User: The target is a DUF433 domain-containing protein from Cyanobacteriota, possibly just one domain of it.

Target sequence: MKQNDDRTFPEITYVRGASGELVPVLRGTRLRVQTVVTAAQKWGFSPIQIATEYDLSEAQVNEVLAFYAAHSQEIDASIAAEQIIEAANV

Starting nanobody: EVQLVESGGGLVQAGGSLRLSCAASGFTFSKSLMGWYRQAPGKQRVVVASIFKTGITLYPDSVKGRFTISRDNAKNTVYLQMNSLKPEDTAVYYCAKIDDYDSRKDHWGQGTQVTVSS

Predicted structure:
């Protein structure tokens, strides 16, 4: 399993997704960075709400959002691609 | 074993209403993210309502204001109230236990047909 070498974001690591692609997740979980970003941006959830709904600390949520700010093109592309993948999971 | 059994589908005229129910068992219902999805013939399965364990709800624009998801944790049941139905709402509707981390691990019921005549 490939790990994130960027020590700026120690809670973020990469795992293989269903299609073999590497996706960033919270270390020790399979919760994807893009899920948290979608909750914040599309659904309007606050960091506290995200922490509550996904059983995370606020620190974990804030690190994911900081990671997104530094990797936004990668994460935005993953979100767009997921819409196609979710549709195919019927 | 997770089991989800939908009911309440049927034929209704445009402008009408239907209420779907989903009886759930085999998991801790009160801690689960639940949802309703639909699939029209030849189309992809899409979400039409989600409800988080705290009661927060989400809807796509296509049904917002017309559909209402709710849950009764005492009865392990999730509901979908569908109002102002349109022919484009015709689909098989599926109750789902949505995995918090991986949508490939979602569980689905067998579905209930909703048909809206013009």
């Amino acid at each position: 399993m490939k790990q994130n070498d960027d020590r700026t974001f120690p809670e973020i690591t990469y795992v293989r997704g269903a299609s073999g692609e590497l996706v960033p997740v919270l270390r020790g979980t399979r919760l994807r960075v893009q899920t948290v970003v979608t909750a914040a941006q599309k659904w309007g959830f606050s960091p506290i709400q995200i922490a509550t709904e996904y059983d995370l600390s606020e620190a974990q949520v804030n690190e994911v959002l900081a990671f997104y700010a530094a990797h936004s093109q990668e994460i935005d592309a993953s979100i767009a691609a997921e819409q196609i993948i979710e549709a195919a999971n019927v | 074993e997770v089991q989800l059994v939908e009911s309440g589908g049927g034929l209704v005229q445009a402008g009408g209403s239907l209420r779907l129910s989903c009886a759930a068992s085999g998991f801790t219902f009160s801690k689960s993210l639940m949802g309703w999805y639909r699939q029209a013939p030849g189309k992809q399965r899409v979400v039409v309502a989600s409800i988080f364990k705290t009661g927060i709800t989400l809807y796509p624009d296509s049904v917002k204001g017309r559909f209402t998801i709710s849950r009764d944790n005492a009865k392990n049941t999730v509901y979908l109230q569908m109002n102002s139905l349109k022919p484009e709402d015709t689909a098989v509707y599926y109750c789902a236990k949505i995995d918090d981390y991986d949508s490939r691990k979602d569980h689905w019921g067998q579905g209930t047909q909703v048909t809206v005549s013009s």

Where does this binder sit?

Expert: The site spans the target's helical Trp43, Thr52, Glu53 and Tyr54 and its loop residues Arg30, Leu31, Phe45 and Asp55. The binder reaches it through CDR2, including positions 52 to 58, and CDR3, including 100 to 105. Numbering is sequential along each chain, with no antibody scheme. All structures and binding effects here are computed, and none has been measured.

User: Binder Phe52 rests against target Trp43, Phe45, Glu53 and Tyr54. Is the phenylalanine 52 to lysine variant better, worse, or the same as the starting baseline for binding?

Expert: Far worse, by prediction. No reliable pose emerges, probably because a charged, flexible chain suits this aromatic patch poorly.

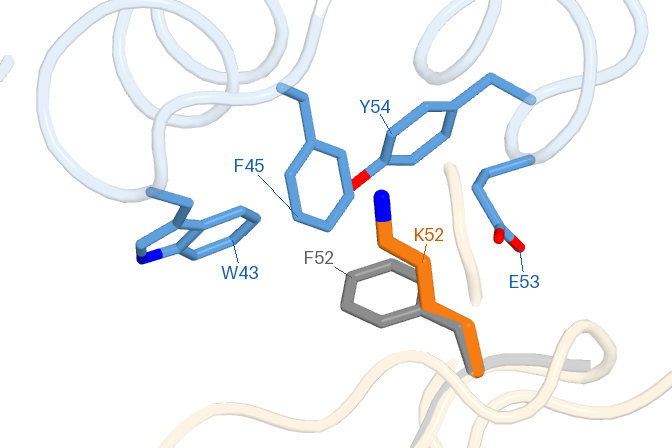
Phenylalanine 52 to lysine is overlaid on the earlier pose, with the old side chain gray, the new one orange, and target Trp43, Phe45, Glu53 and Tyr54 blue. These views use one predicted model apiece and draw its polar contacts as dashes; some don't hold up in repeat predictions, and the text doesn't count them.

User: Binder Leu58 touches target Trp43. How would binding shift with leucine 58 to valine?

Expert: It is predicted to stay about level, so the baseline keeps leucine. The pose moves, and valine meets target Trp43 and Phe45, suggesting that a smaller side chain suffices.

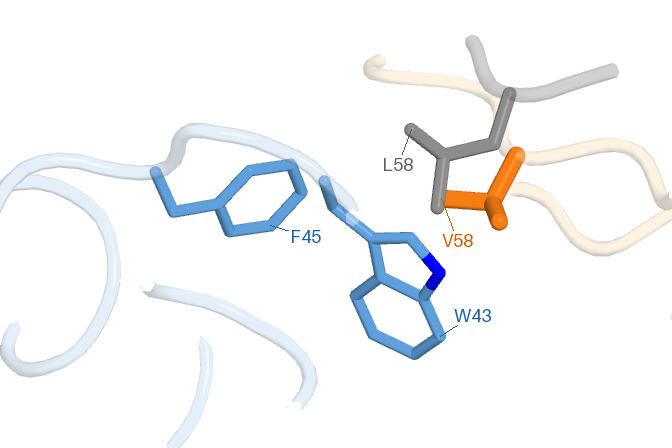
Leucine 58 to valine is shown with target Trp43 and Phe45.

User: Binder Lys53 forms a salt bridge with target Asp55, hydrogen-bonds to the Thr52 backbone and touches Glu53. What is the expected affinity change for lysine 53 to alanine?

Expert: A large predicted decrease, with no dependable pose. Alanine can supply neither the charge nor a side-chain hydrogen bond, which likely explains the loss.

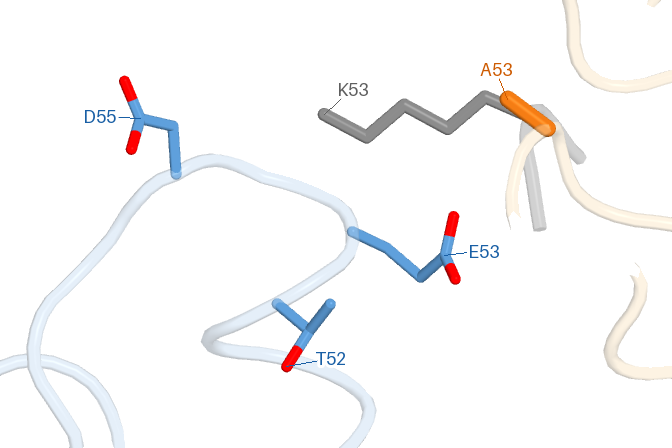
Lysine 53 to alanine appears beside target Thr52, Glu53 and Asp55.

User: Leucine 58 to phenylalanine, at the contact with target Trp43: good idea or bad idea for binding?

Expert: Bad idea; predicted binding drops. The binder's placement becomes uncertain, perhaps because a rigid ring is too bulky where leucine and valine fit.

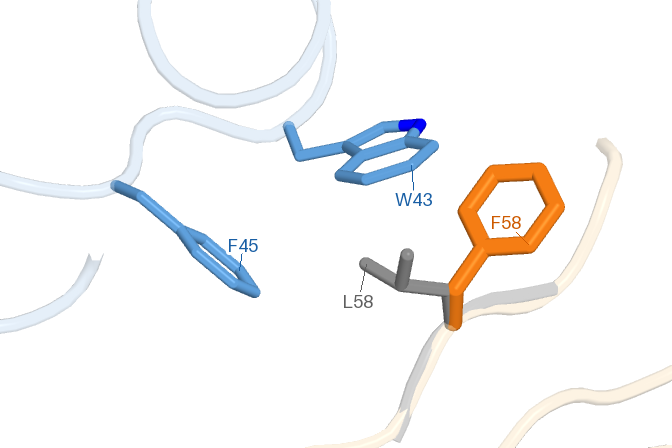
Leucine 58 to phenylalanine is overlaid on the earlier pose near target Trp43 and Phe45.

User: In CDR3, Tyr101 lies against target Arg30 and Leu31. Is tyrosine 101 to glutamine better, worse, or the same as the baseline?

Expert: Better in the predictions, and this variant becomes the baseline. Glutamine keeps those contacts and hydrogen-bonds to the target's Arg30 backbone. The pose shifts, and binder Lys105 is no longer near the similarly charged Arg30. Both the new bond and reduced repulsion may help.

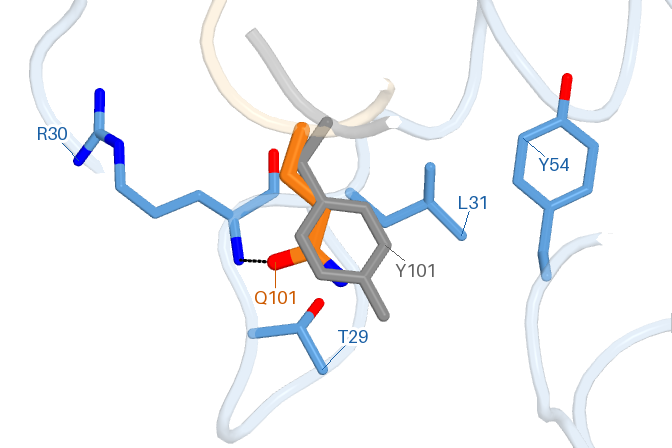
Tyrosine 101 to glutamine is shown with target Thr29, Arg30, Leu31 and Tyr54.

User: How would binding shift if the binder took on leucine 58 to tyrosine, where it meets target Trp43?

Expert: It is predicted to weaken sharply, and no convincing pose remains. As with phenylalanine, the ring probably crowds this position.

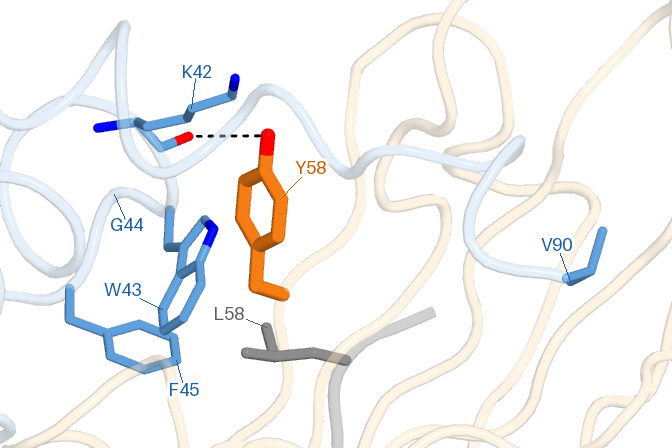
Leucine 58 to tyrosine appears among target Lys42, Trp43, Gly44, Phe45 and Val90.

User: Binder Thr54 touches and hydrogen-bonds to target Glu53. What affinity change is expected for threonine 54 to asparagine?

Expert: A steep computed decrease, leaving the pose unsettled. Asparagine can also donate hydrogen bonds, but its amide may not match the geometry of threonine's hydroxyl.

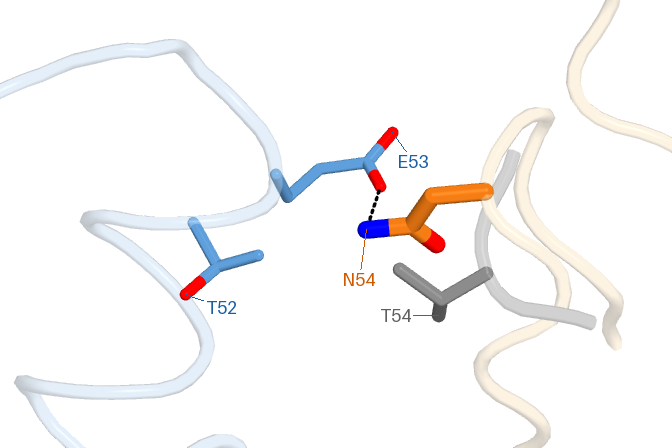
Threonine 54 to asparagine is shown with target Thr52 and Glu53.

User: Binder Ile56 leans on target Phe45. Isoleucine 56 to lysine: good idea or bad idea?

Expert: Bad idea; modelled binding falls. Lysine still touches Phe45, but the pose moves. Binder Asp100 and Gln101 gain hydrogen bonds to target Tyr54 and Thr35, respectively, while target Arg30 loses its packing with binder Gln101 and its proximity to binder Arg104. These mixed changes do not clearly explain the decline.

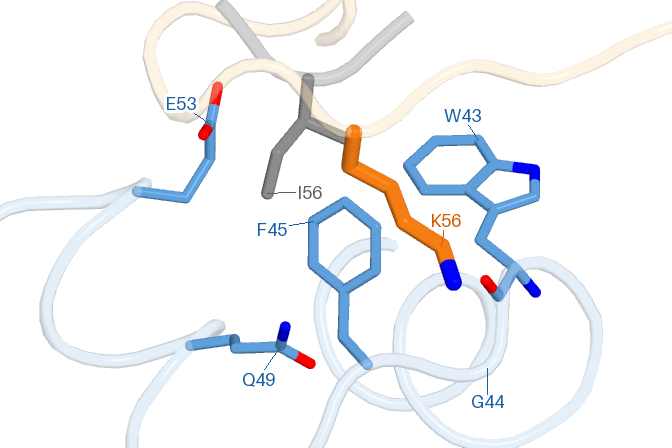
Isoleucine 56 to lysine appears near target Trp43, Phe45, Gln49 and Glu53.

User: Back at the target's aromatic patch, is phenylalanine 52 to histidine better, worse, or the same as the baseline?

Expert: Much worse, as computed, with no trustworthy placement. A smaller, more polar ring seems a poor substitute against target Trp43, Phe45 and Tyr54.

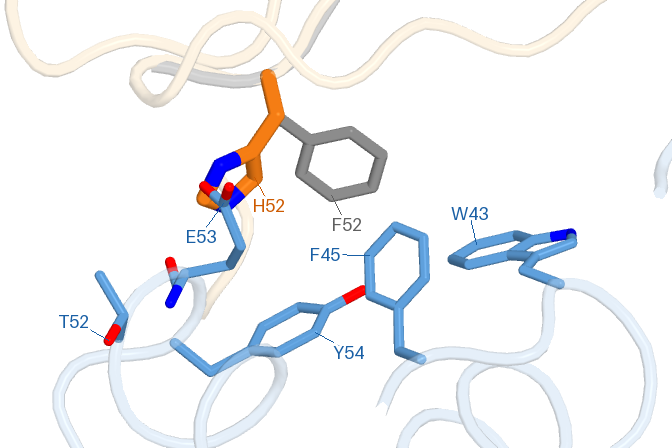
Phenylalanine 52 to histidine is overlaid on the earlier pose by target Trp43, Phe45, Glu53 and Tyr54.

User: Binder Lys53 pairs with target Asp55, and binder Leu58 meets target Trp43. How would binding shift with lysine 53 to phenylalanine plus leucine 58 to lysine?

Expert: It is expected to weaken greatly, and the binder finds no clear pose. Removing the salt bridge and placing a charge beside tryptophan could both hurt, but this variant cannot separate them.

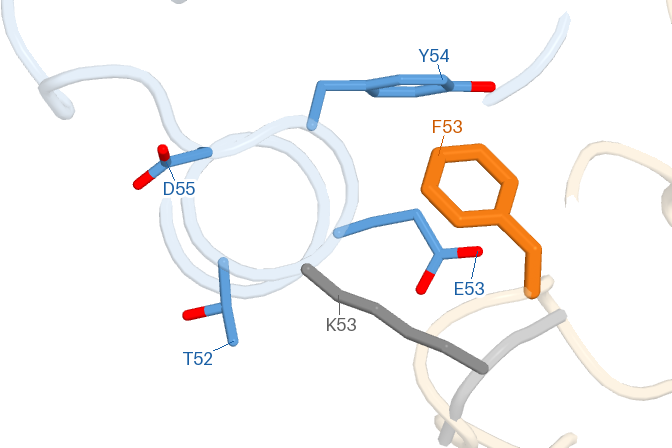
Lysine 53 to phenylalanine is shown with target Thr52, Glu53, Tyr54 and Asp55.

User: What is the expected affinity change for lysine 53 to asparagine alone, at the contact with target Thr52, Glu53 and Asp55?

Expert: A large decrease is predicted, again without a reliable pose. Polarity alone appears insufficient, so lysine's reach and positive charge probably matter.

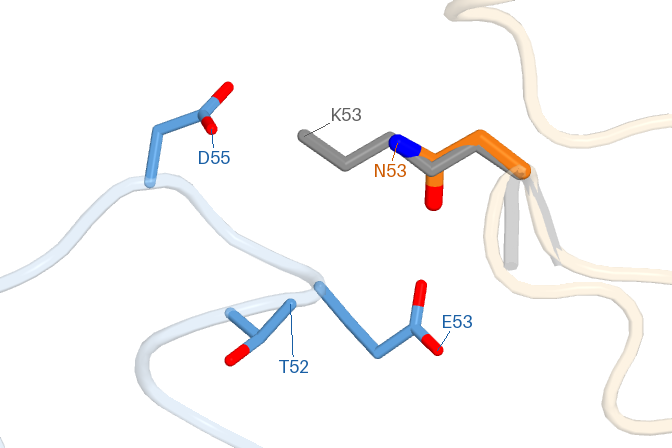
Lysine 53 to asparagine is overlaid on the earlier pose beside target Thr52, Glu53 and Asp55.

User: Phenylalanine 52 to tyrosine, against target Trp43, Phe45, Glu53 and Tyr54: good idea or bad idea?

Expert: Bad idea; predicted binding declines, and the pose is doubtful. The ring survives, but its added hydroxyl may be hard to accommodate.

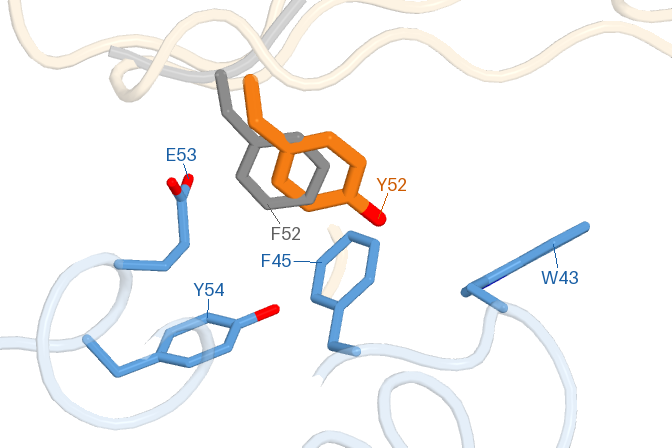
Phenylalanine 52 to tyrosine appears with target Trp43, Phe45, Glu53 and Tyr54.

User: Binder Ile56 contacts target Phe45. Is isoleucine 56 to leucine better, worse, or the same?

Expert: Better, by prediction, so leucine joins Gln101 in the baseline. It reaches target Gln49 and Glu53 as well as Phe45, and binder Leu58 now touches Phe45 too. Branching farther from the backbone may let it fit this surface more closely.

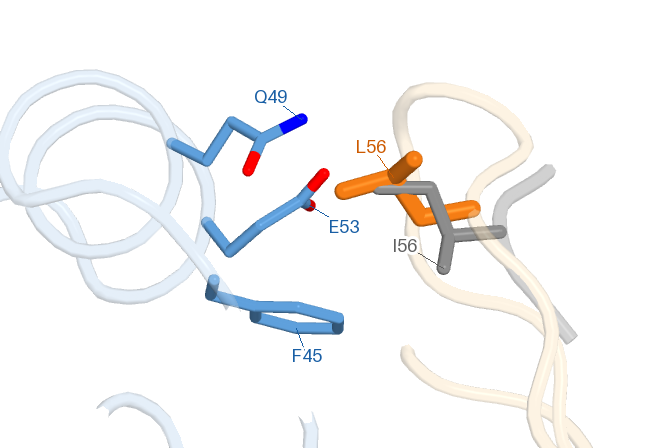
Isoleucine 56 to leucine is shown with target Phe45, Gln49 and Glu53.

User: Binder Gln101 touches target Arg30 and Leu31 and bonds to the Arg30 backbone. How would binding shift on reverting glutamine 101 to tyrosine?

Expert: It is predicted to weaken substantially. Tyrosine keeps the packing, and its backbone hydrogen-bonds to target Arg32, but the Arg30 bond disappears. Glutamine's slimmer amide seems better suited to this loop.

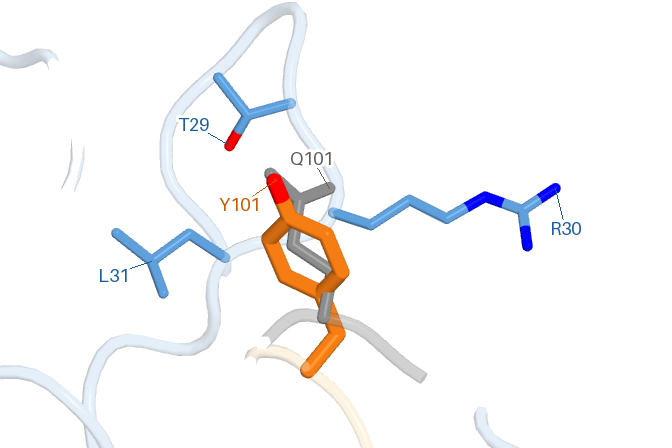
Glutamine 101 to tyrosine appears beside target Thr29, Arg30 and Leu31.

User: Binder Leu56 lies against target Phe45, Gln49 and Glu53. What affinity change is expected for leucine 56 to asparagine?

Expert: None to speak of in the predictions, so leucine stays. Asparagine keeps the Phe45 contact and hydrogen-bonds to Glu53, which may offset the lost packing.

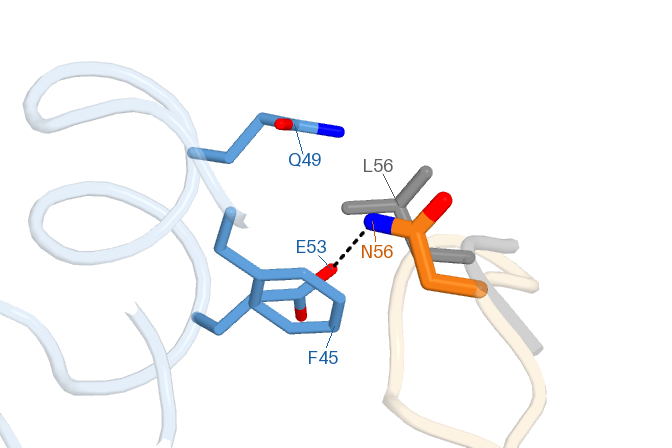
Leucine 56 to asparagine is shown with target Phe45, Gln49 and Glu53.

User: Glutamine 101 to tryptophan, where the binder meets target Arg30 and Leu31: good idea or bad idea?

Expert: Bad idea; computed binding drops steeply. In a shifted pose, tryptophan touches target Val15, Val25, Arg30 and Arg32 but lacks glutamine's hydrogen bond. Its bulk may push CDR3 out of a more favorable arrangement.

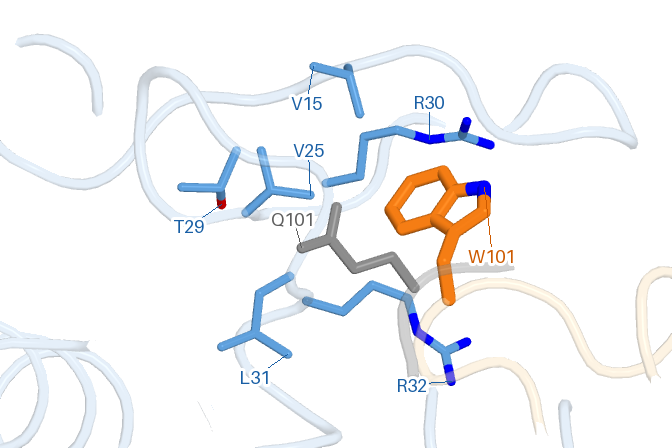
Glutamine 101 to tryptophan appears among target Val15, Val25, Arg30, Leu31 and Arg32.

User: Binder Leu58 touches target Trp43 and Phe45, and binder Asp100 touches target Tyr54. Is leucine 58 to threonine with aspartate 100 to lysine better, worse, or the same?

Expert: Better, as modelled, and both edits enter the baseline. Threonine keeps the Trp43 contact. Lysine still meets Tyr54, adding a hydrogen bond to the target's Glu53 backbone and a salt bridge with its Asp55. The charge reversal plausibly suits this acidic stretch, though neither edit can be credited alone.

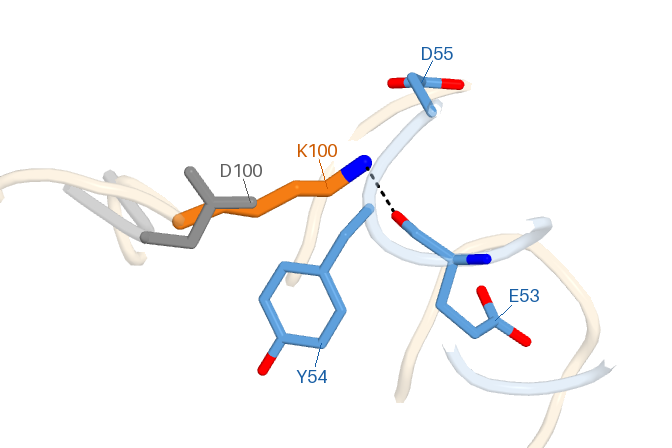
Aspartate 100 to lysine is shown with target Glu53, Tyr54 and Asp55.

User: How would binding shift with leucine 56 to arginine, at the contact with target Phe45, Gln49 and Glu53?

Expert: It is predicted to strengthen, making this the new baseline. Arginine lies against Phe45 and Gln49, while the binder's framework residues Lys43, Gln44 and Val46 gain contact with target Asn89. Binder Lys53 loses its packing and backbone hydrogen bond with target Glu53, and binder Gln101 loses its side-chain bond to target Arg30. The framework contacts may outweigh those losses. Charge alone is an unlikely explanation, since lysine here fares worse on an earlier baseline.

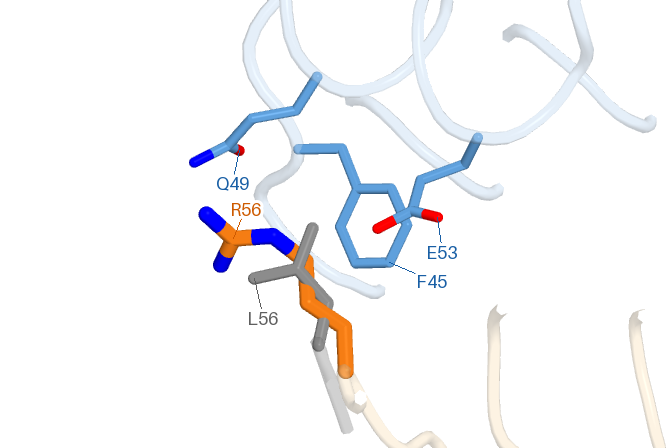
Leucine 56 to arginine appears beside target Phe45, Gln49 and Glu53.

User: Binder Phe52 now touches target Phe45, Glu53 and Tyr54. Binder Gln101 touches target Thr29 and bonds backbone to backbone with Arg30 and Leu31. What is the expected affinity change for phenylalanine 52 to tyrosine plus glutamine 101 to serine?

Expert: A predicted decrease, so neither is kept. Tyrosine retains the packing and hydrogen-bonds to target Tyr54, but serine touches only target Leu31, and binder Lys100 loses its bond to the target's Glu53 backbone. The lost bonds may outweigh the new one, with either edit possibly responsible.

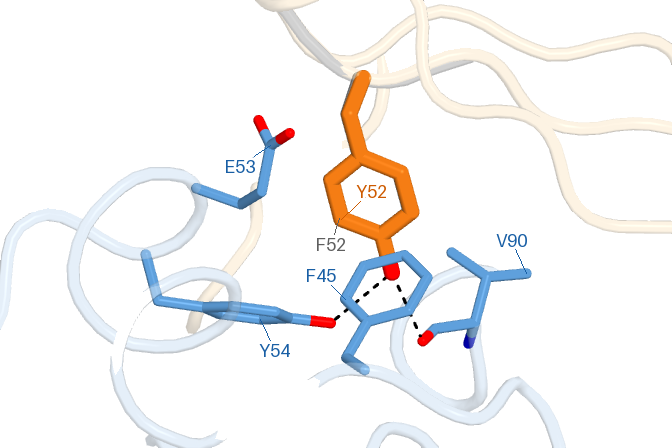
Phenylalanine 52 to tyrosine is shown with target Phe45, Glu53, Tyr54 and Val90.

User: Which variant comes out best overall?

Expert: The one combining isoleucine 56 to arginine, leucine 58 to threonine, aspartate 100 to lysine and tyrosine 101 to glutamine. It is predicted to bind far better than the start, with a confidently modelled interface.

Its sequence: EVQLVESGGGLVQAGGSLRLSCAASGFTFSKSLMGWYRQAPGKQRVVVASIFKTGRTTYPDSVKGRFTISRDNAKNTVYLQMNSLKPEDTAVYYCAKIDKQDSRKDHWGQGTQVTVSS

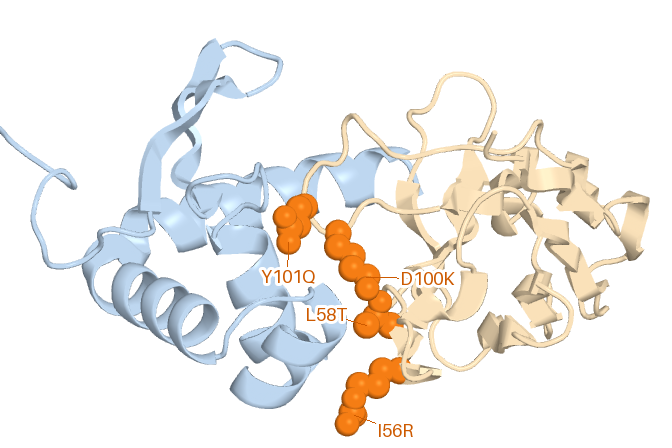
The whole final complex shows the target in pale blue and the binder in pale orange, with side chains that differ from the start as orange spheres.

User: What does this target want from a binder?

Expert: The predictions favor a CDR2 core of Phe52 against the target's aromatic patch, Lys53 paired with target Asp55, and Thr54 hydrogen-bonded to target Glu53. Every variant altering that core fares worse.

Around it, they favor arginine at binder position 56, along target Phe45 and Gln49, and glutamine at 101, beside the target's Arg30 loop. They also favor a compact threonine at 58, against target Trp43, together with lysine at 100, which reaches target Asp55.

They argue against aromatic rings at binder positions 58 and 101, lysine at 56, more polar replacements for Phe52, and giving up the long, positive side chain at 53.